# Nanobody variants against a DUF86 domain-containing protein

Our target is a DUF86 domain-containing protein from Candidatus Roizmanbacteria: MTNVDILKRKLSQIQKYFAILRPIKKYEKEKIQKDEIIYGAVERYLYLLCQATIDFAEVVISFANLRKPGTYSEVFEILSEGDGLISHEISLKMKNMSGFRNILAHEYGQVKFEEVYKILTKDIDDINNFLDEIKVKIKLT

Our starting nanobody, numbered sequentially like the target, is: QLQLVESGGGLVQAGGSMRLSCAASRNIEYYIMGWHRQAPGKQRELVAKIEATSTDYADSVKGRFTISRDNTKNTVYLQMNSLKVEDTAVYYCAAHRTWLDDRYWGQGTQVTVSS

The predicted pose of the binder on its target:
């Protein structure tokens, strides 16, 4: 499997999780909050979306022959260094995203419904903006 | 913990100008910074917010108020021009980040606009 094929597979994974979340965003806020099956799916697929985005970013680092990250947050720092593959603004948002993924993975504390809902309806657009910047720089179709 | 301390409020005549400052205890580069206000008997409302260089304003203050930030001083400003009596409120600085559940508020500064 070529490095380009690996990148395309990771992009497809990200798009799969967006497609799963898209119809859920159309529910009333209160339905998402009160339906345990829907809310459980939101938390799970937000986690998977964040993880797939980090995995994609790590493959981009390898593809572009950049220095090896020590943390998920550093992944996005590396991508923005110098004439970077992403802007500083997107790097900051993706570092925050990696922090959210760590909270979900390690259960540091309960993430409040209002924050999960904000992420579902607003903050996940940061991932699309990240992907758009990468696609411009590495010419993926 | 991020601490926010507002300053610069006071009494001003209608048509006048005033600049509010919000000093943060830590680096605010990753934060969406905002100013909110609460008039007597009213609910707190968003006035202005800034994320990186992108700004957004309530319709009632567009063209009169300007939010800005100086990340090297960990400070956010609200320049208020053409003040109206209706702008009388306690003004609060706020900070939060995308993706993370960490919203912070200052204690507020009073702005009083007299006719």
């Amino acid at each position: 499997m070529t490095n380009v094929d690996i990148l395309k597979r990771k992009l497809s994974q990200i798009q799969k999780y967006f497609a799963i979340l898209r119809p859920i965003k159309k529910y009333e806020k209160e339905k998402i909050q009160k339906d345990e099956i829907i809310y459980g799916a939101v938390e799970r697929y937000l986690y998977l979306l964040c993880q797939a985005t980090i995995d994609f970013a790590e493959v981009v680092i390898s593809f572009a022959n950049l220095r090896k990250p020590g943390t998920y947050s550093e992944v996005f720092e590396i991508l923005s260094e110098g004439d970077g593959l992403i802007s500083h603004e997107i790097s900051l948002k993706m570092k925050n995203m990696s922090g959210f993924r760590n909270i979900l993975a390690h259960e540091y504390g309960q993430v409040k419904f209002e924050e999960v809902y904000k992420i579902l309806t607003k903050d996940i657009d940061d991932i699309n903006n990240f992907l758009d910047e990468i696609k411009v720089k590495i010419k993926l179709t | 913990q991020l601490q926010l301390v507002e300053s610069g409020g006071g009494l001003v005549q209608a048509g006048g100008s005033m600049r509010l400052s919000c000093a943060a205890s830590r680096n605010i580069e990753y934060y969406i910074m905002g100013w909110h206000r609460q008039a007597p008997g009213k609910q707190r409302e968003l006035v202005a917010k800034i994320e990186a260089t992108s700004t957004d304003y309530a319709d009632s203050v567009k063209g009169r108020f300007t939010i800005s930030r100086d990340n090297t001083k960990n400070t956010v400003y609200l320049q208020m021009n053409s003040l109206k009596v209706e702008d009388t409120a306690v003004y609060y600085c706020a900070a939060h980040r995308t993706w993370l559940d960490d919203r912070y508020w200052g204690q507020g500064t009073q702005v009083t606009v007299s006719s």

All structures and binding outcomes here are computed rather than measured.

## Trial 1: serine in place of Thr98

The predicted consequence of serine in place of Thr98, in the nanobody's CDR3: binding stays about the same. Threonine rests against the target's Asp123, whereas serine makes a backbone hydrogen bond with its Asn96. Threonine's methyl group seems dispensable, but with no clear gain, the starting design remains the running best.

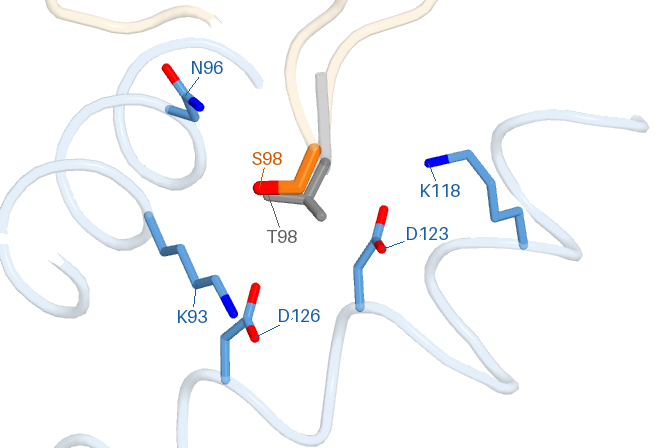
Serine (orange) in place of Thr98 (gray), with target residues including Asn96 and Asp123 in blue. In every panel, a dashed line is a polar contact in that particular model; the text follows the consensus of the predictions, so the two can differ.

## Trial 2: leucine in place of Arg97

Judged against the running best, leucine in place of Arg97 in CDR3 diminishes predicted binding. Arginine lies against the target's Asn96, a polar neighbour that may suit leucine less well. The variant cannot be placed reliably, so that is only an inference.

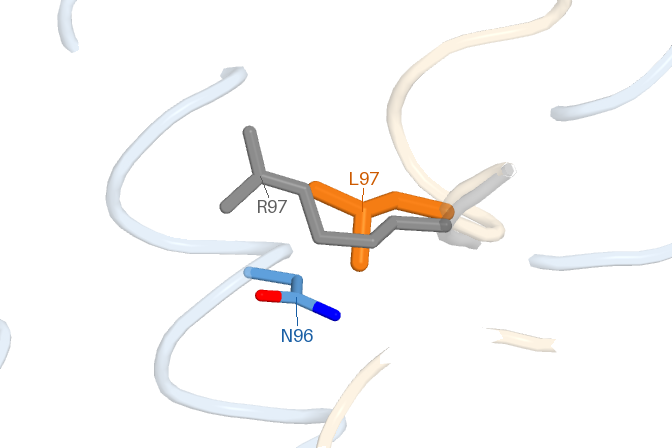
Leucine in place of Arg97, overlaid on the earlier complex beside target Asn96.

## Trial 3: phenylalanine in place of Tyr30

Next comes phenylalanine in place of Tyr30, in CDR1: predicted binding holds. The ring still meets the target's Leu92 but loses its packing and hydrogen bond with Lys95. The hydroxyl apparently adds little, and the running best stands.

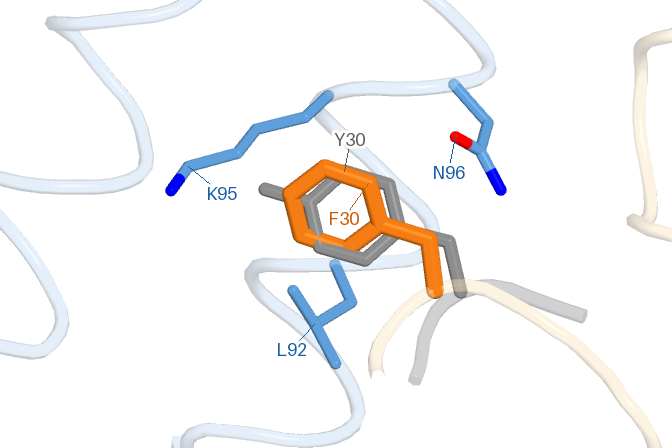
Phenylalanine in place of Tyr30, with target Leu92, Lys95 and Asn96.

## Trial 4: phenylalanine in place of Trp99

The consequence of phenylalanine in place of Trp99, in CDR3, is weaker predicted binding. Tryptophan nestles among the target's helices, touching Cys50, Asn96, Met97, Phe100, Ile119, Ile124 and Ile127. It also hydrogen-bonds to target Asp126 and makes a backbone hydrogen bond with Asp123. The variant's position is uncertain, but a smaller ring with no hydrogen-bond donor plausibly fits this pocket less well.

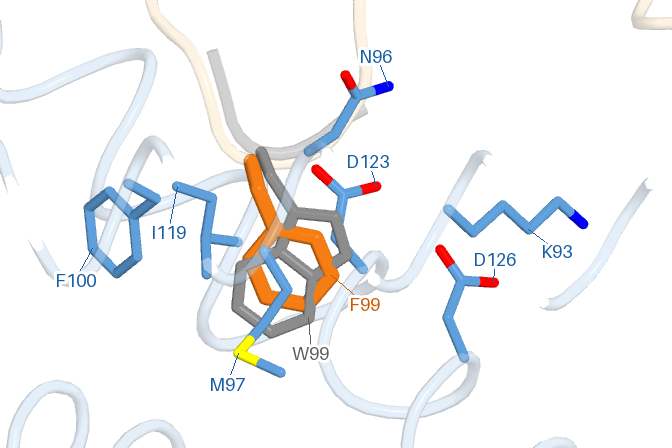
Phenylalanine in place of Trp99, with target Met97, Phe100, Ile119 and Asp126.

## Trial 5: aspartate in place of Glu29

Compared with the running best, aspartate in place of Glu29 in CDR1 makes little difference to modelled binding. Glutamate hydrogen-bonds to the target's His88 and leans on its Leu92, while the shorter aspartate only grazes Leu92. Those contacts seem to matter little, and glutamate stays.

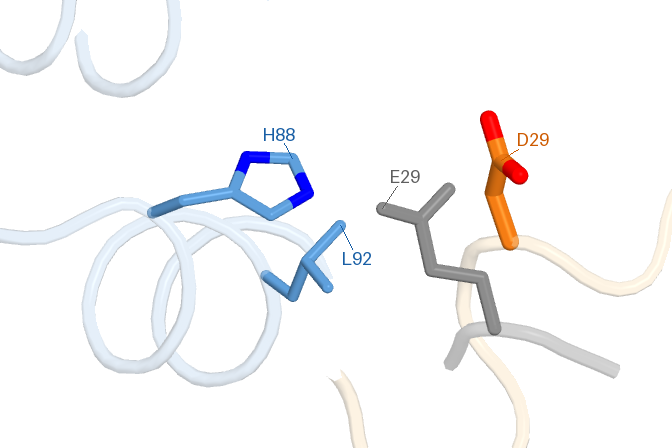
Aspartate in place of Glu29, with target His88 and Leu92.

## Trial 6: glutamine in place of Leu100

We turn to glutamine in place of Leu100, in CDR3: predicted binding worsens sharply. Leucine covers the target's Asn96 and Gly99, and no dependable arrangement emerges for the variant. A helical glycine leaves a shallow hollow, which may favor a hydrophobic partner over an amide.

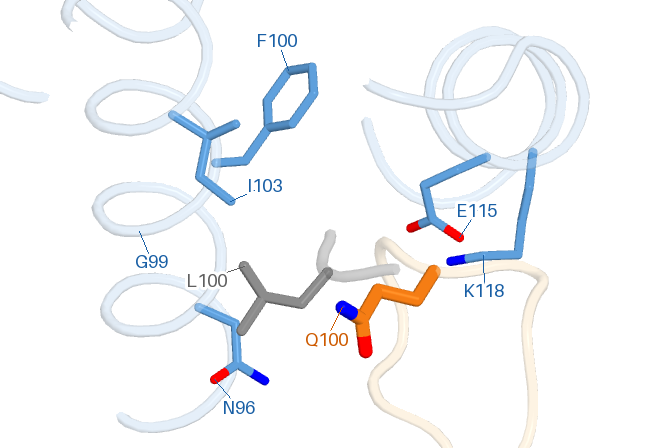
Glutamine in place of Leu100, overlaid on the earlier complex with target Asn96, Gly99 and Phe100.

## Trial 7: alanine in place of Glu51

The expected consequence of alanine in place of Glu51, in CDR2: stronger binding. Notice that a salt bridge to the target's Lys93 disappears, and alanine merely brushes its Glu89 and Leu92. Elsewhere, the nanobody's Glu29 leaves target His88 and Leu92 for a salt bridge with Lys95, although this brings it near the like-charged Glu77.

Removing a negative charge near target Glu89 may outweigh the lost pairing, or the smaller side chain may let the loops settle differently. Ala51 is carried forward.

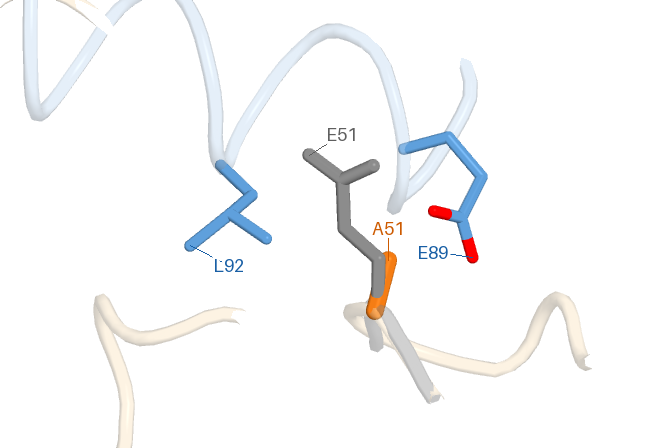
Alanine in place of Glu51 near target Glu89 and Leu92, with the old binder overlaid on the new complex.

## Trial 8: leucine in place of Tyr30

Judged against the new running best, leucine in place of Tyr30 improves predicted binding. Tyrosine's hydrogen bond to the target's Ser73 goes, while packing against its Lys95 and a backbone hydrogen bond with its Asn96 remain. These contacts don't explain the gain, but Leu30 joins the running best.

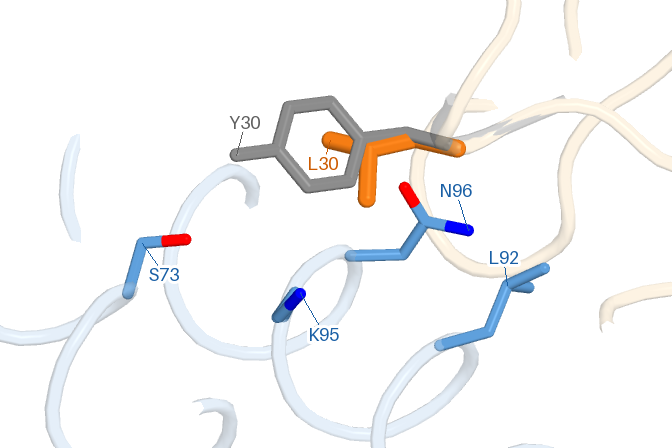
Leucine in place of Tyr30, with target Ser73, Leu92, Lys95 and Asn96.

## Trial 9: glycine in place of Ser54

Now consider glycine in place of Ser54, in CDR2: computed binding is far worse. Serine sits against the target's Glu89 and shares a backbone hydrogen bond with it. Where the variant sits is unclear; glycine may make this loop too flexible.

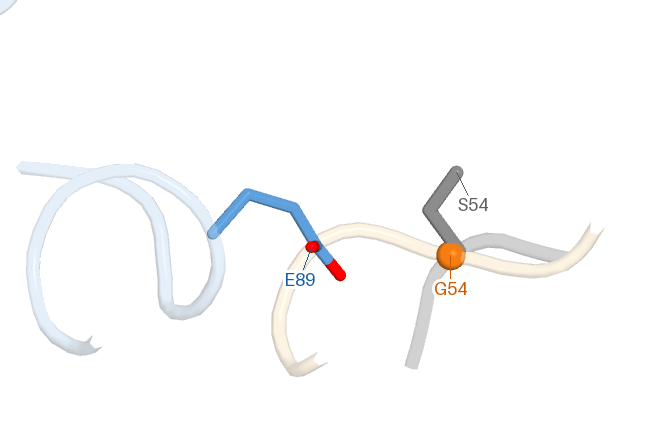
Glycine in place of Ser54, overlaid on the earlier complex beside target Glu89.

## Trial 10: histidine in place of Trp99

The consequence of histidine in place of Trp99 is much weaker predicted binding. The new contacts cannot be trusted. Histidine can donate a hydrogen bond, but is probably too small and polar to replace the indole against the target's Met97, Phe100 and nearby isoleucines.

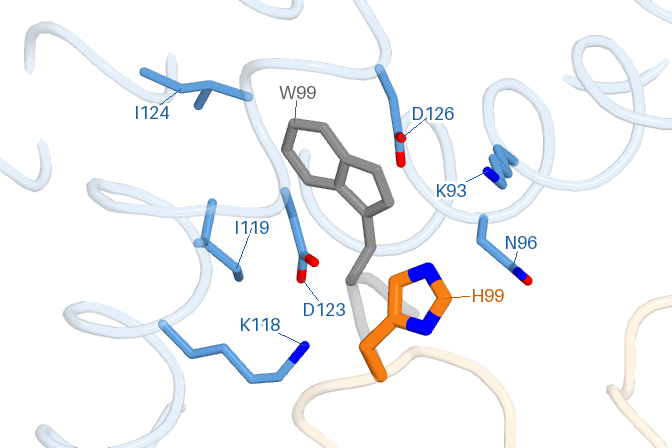
Histidine in place of Trp99, overlaid on the earlier complex with target Ile119, Asp123 and Asp126.

## Trial 11: asparagine in place of Trp99

Relative to the running best, asparagine in place of Trp99 greatly diminishes expected binding. Its placement is also doubtful. An amide could in principle bond to the target's Asp126, as tryptophan does, but would likely leave the hydrophobic pocket largely empty.

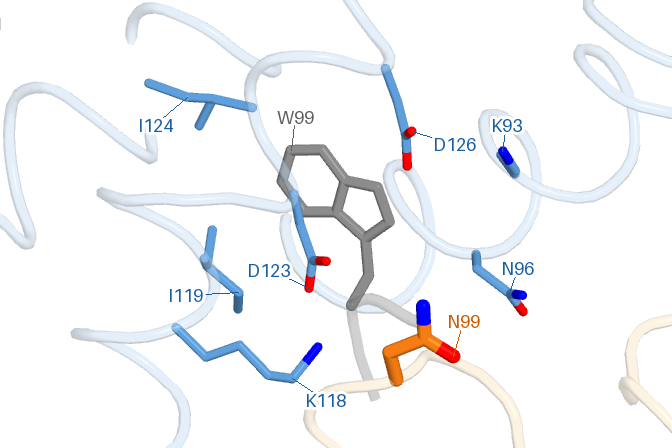
Asparagine in place of Trp99, overlaid on the earlier complex with target Asn96, Ile124 and Asp126.

## Trial 12: glycine in place of Leu100

Here we have glycine in place of Leu100: predicted binding falls steeply. In the running best, leucine presses against the target's Phe100, whereas glycine only skims its Glu115, Lys118, Ile119 and Asp123. The nanobody also loses the Glu29 salt bridge and the backbone hydrogen bonds linking Ala52 and Thr53 to target Glu89. Leucine may therefore help seat the whole interface.

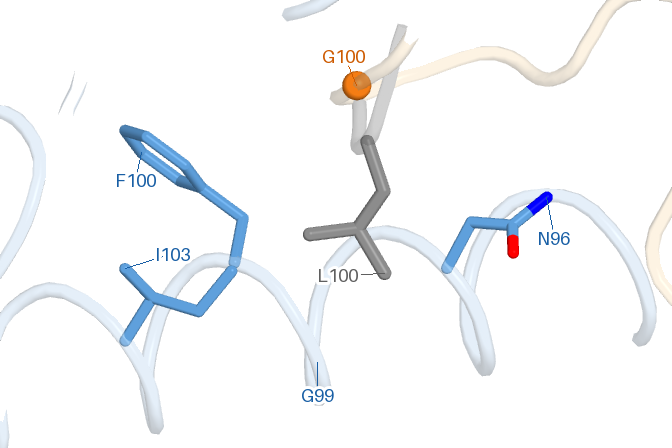
Glycine in place of Leu100, with target Asn96, Gly99, Phe100 and Ile103.

## Trial 13: arginine in place of Thr98

The modelled consequence of arginine in place of Thr98: far weaker binding. Threonine now makes only glancing contacts, including with the target's Lys93, Lys118 and Asp123. No convincing complex emerges with arginine, which may be too bulky here or be repelled by those lysines.

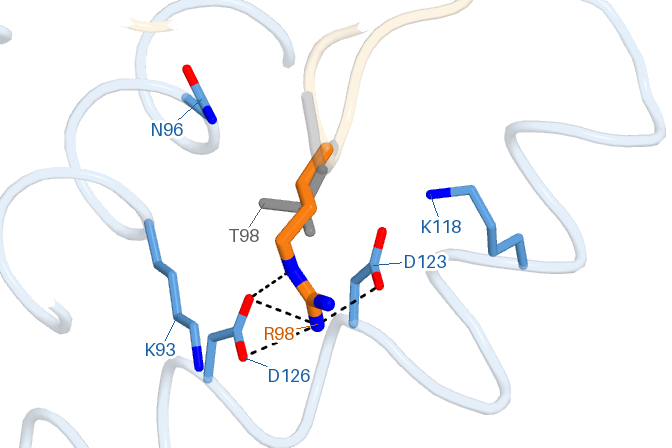
Arginine in place of Thr98, with target Lys93, Lys118 and Asp123.

## Trial 14: glycine in place of Asp101

Set against the running best, glycine in place of Asp101 in CDR3 improves predicted binding. Aspartate abuts the target's Glu115 and Lys118. Glycine hardly reaches Glu115, and the nanobody's Leu100 regains contact with target Asn96. Relief of crowding, perhaps also of charge repulsion, is a plausible reason. Gly101 is carried forward.

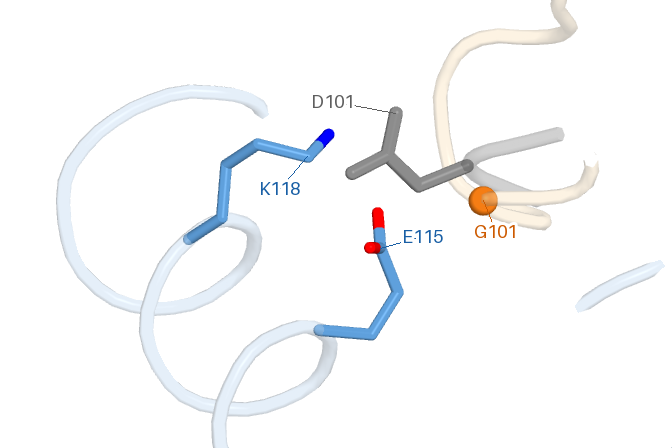
Glycine in place of Asp101, with target Glu115 and Lys118.

## Trial 15: valine in place of Trp99

This trial concerns valine in place of Trp99: expected binding worsens greatly. The variant's geometry is unresolved. Valine is hydrophobic, but presumably too short to reach across the target's pocket, and its side chain cannot hydrogen-bond to Asp126 there.

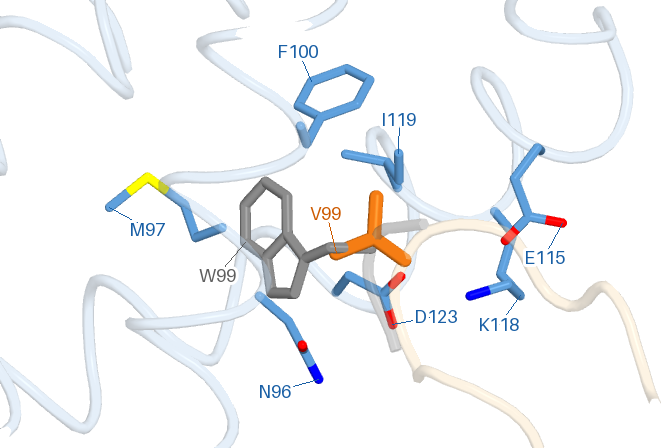
Valine in place of Trp99, overlaid on the earlier complex with target Met97, Phe100 and Ile119.

## Trial 16: valine in place of Gly101

The consequence of valine in place of Gly101 is a large loss of predicted binding. Valine contacts the target's Glu115 and Lys118 more fully than glycine, yet the nanobody's Glu29 loses its salt bridge and Ala52 leaves target His88. As with aspartate, a side chain here may push the binder out of position.

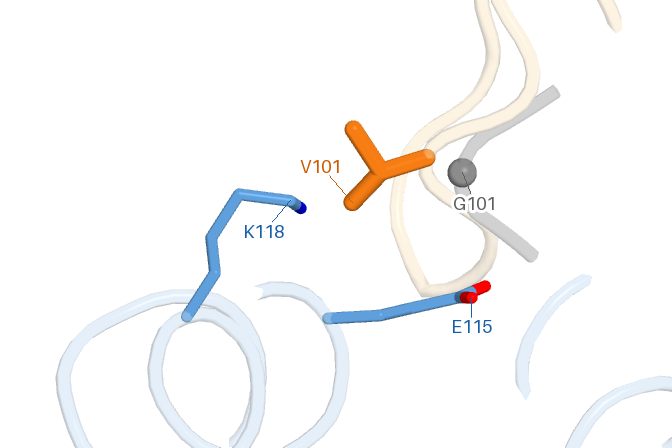
Valine in place of Gly101, with target Glu115 and Lys118.

## Trial 17: leucine in place of Ala52

Judged against the running best, leucine in place of Ala52 in CDR2 severely diminishes computed binding. Alanine fits against the target's His88 and Glu89, with a backbone hydrogen bond to the latter. Leucine keeps His88 but trades Glu89 for Leu92. Although the nanobody's Lys49 gains a salt bridge to target Glu89, its Thr53 loses a backbone hydrogen bond there and its Glu29 parts from target Lys95. The extra bulk seems to displace the loop.

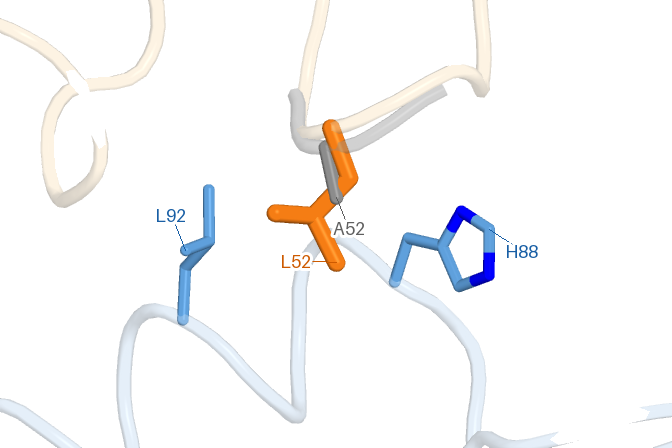
Leucine in place of Ala52 near target His88 and Leu92, with the old binder overlaid on the new complex.

## Trial 18: proline in place of Arg97

Now take proline in place of Arg97: predicted binding is much worse. Arginine rests on the target's Asn96, and we have no reliable picture of its replacement. Proline removes that long side chain and constrains the backbone, which may distort CDR3.

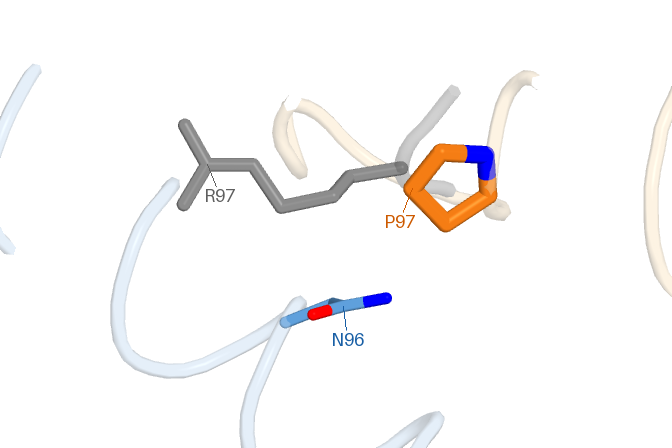
Proline in place of Arg97, with target Asn96.

## Ala51, Leu30 and Gly101 together

The overall best carries alanine in place of Glu51, leucine in place of Tyr30 and glycine in place of Asp101. It is predicted to bind far better than the start, and its interface is modelled with confidence.

Its sequence is: QLQLVESGGGLVQAGGSMRLSCAASRNIELYIMGWHRQAPGKQRELVAKIAATSTDYADSVKGRFTISRDNTKNTVYLQMNSLKVEDTAVYYCAAHRTWLGDRYWGQGTQVTVSS

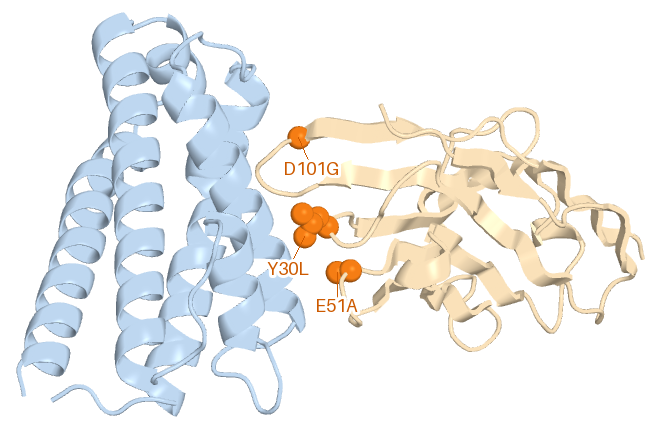
The final complex, with the target pale blue, the nanobody pale orange and side chains that differ from the start as orange spheres.

## What this target wants from a binder

The predictions favor a CDR3 anchored by Trp99, whose large ring fills the pocket between the target's helices and hydrogen-bonds to its Asp126. Beside it, they favor hydrophobic Leu100 over target Gly99 and Phe100, Arg97 against target Asn96, a small polar residue at binder position 98, and glycine at 101.

In CDR2, they favor alanines at 51 and 52, with Thr53 and Ser54 holding the target's Glu89 through hydrogen bonds. CDR1 appears more forgiving, with leucine preferred to tyrosine at 30 and Glu29 pairing with target Lys95.

On the nanobody, they argue against shrinking Trp99, making Leu100 polar or tiny, replacing Arg97 with leucine or proline, putting glycine at 54, and adding bulk at 52, 98 or 101.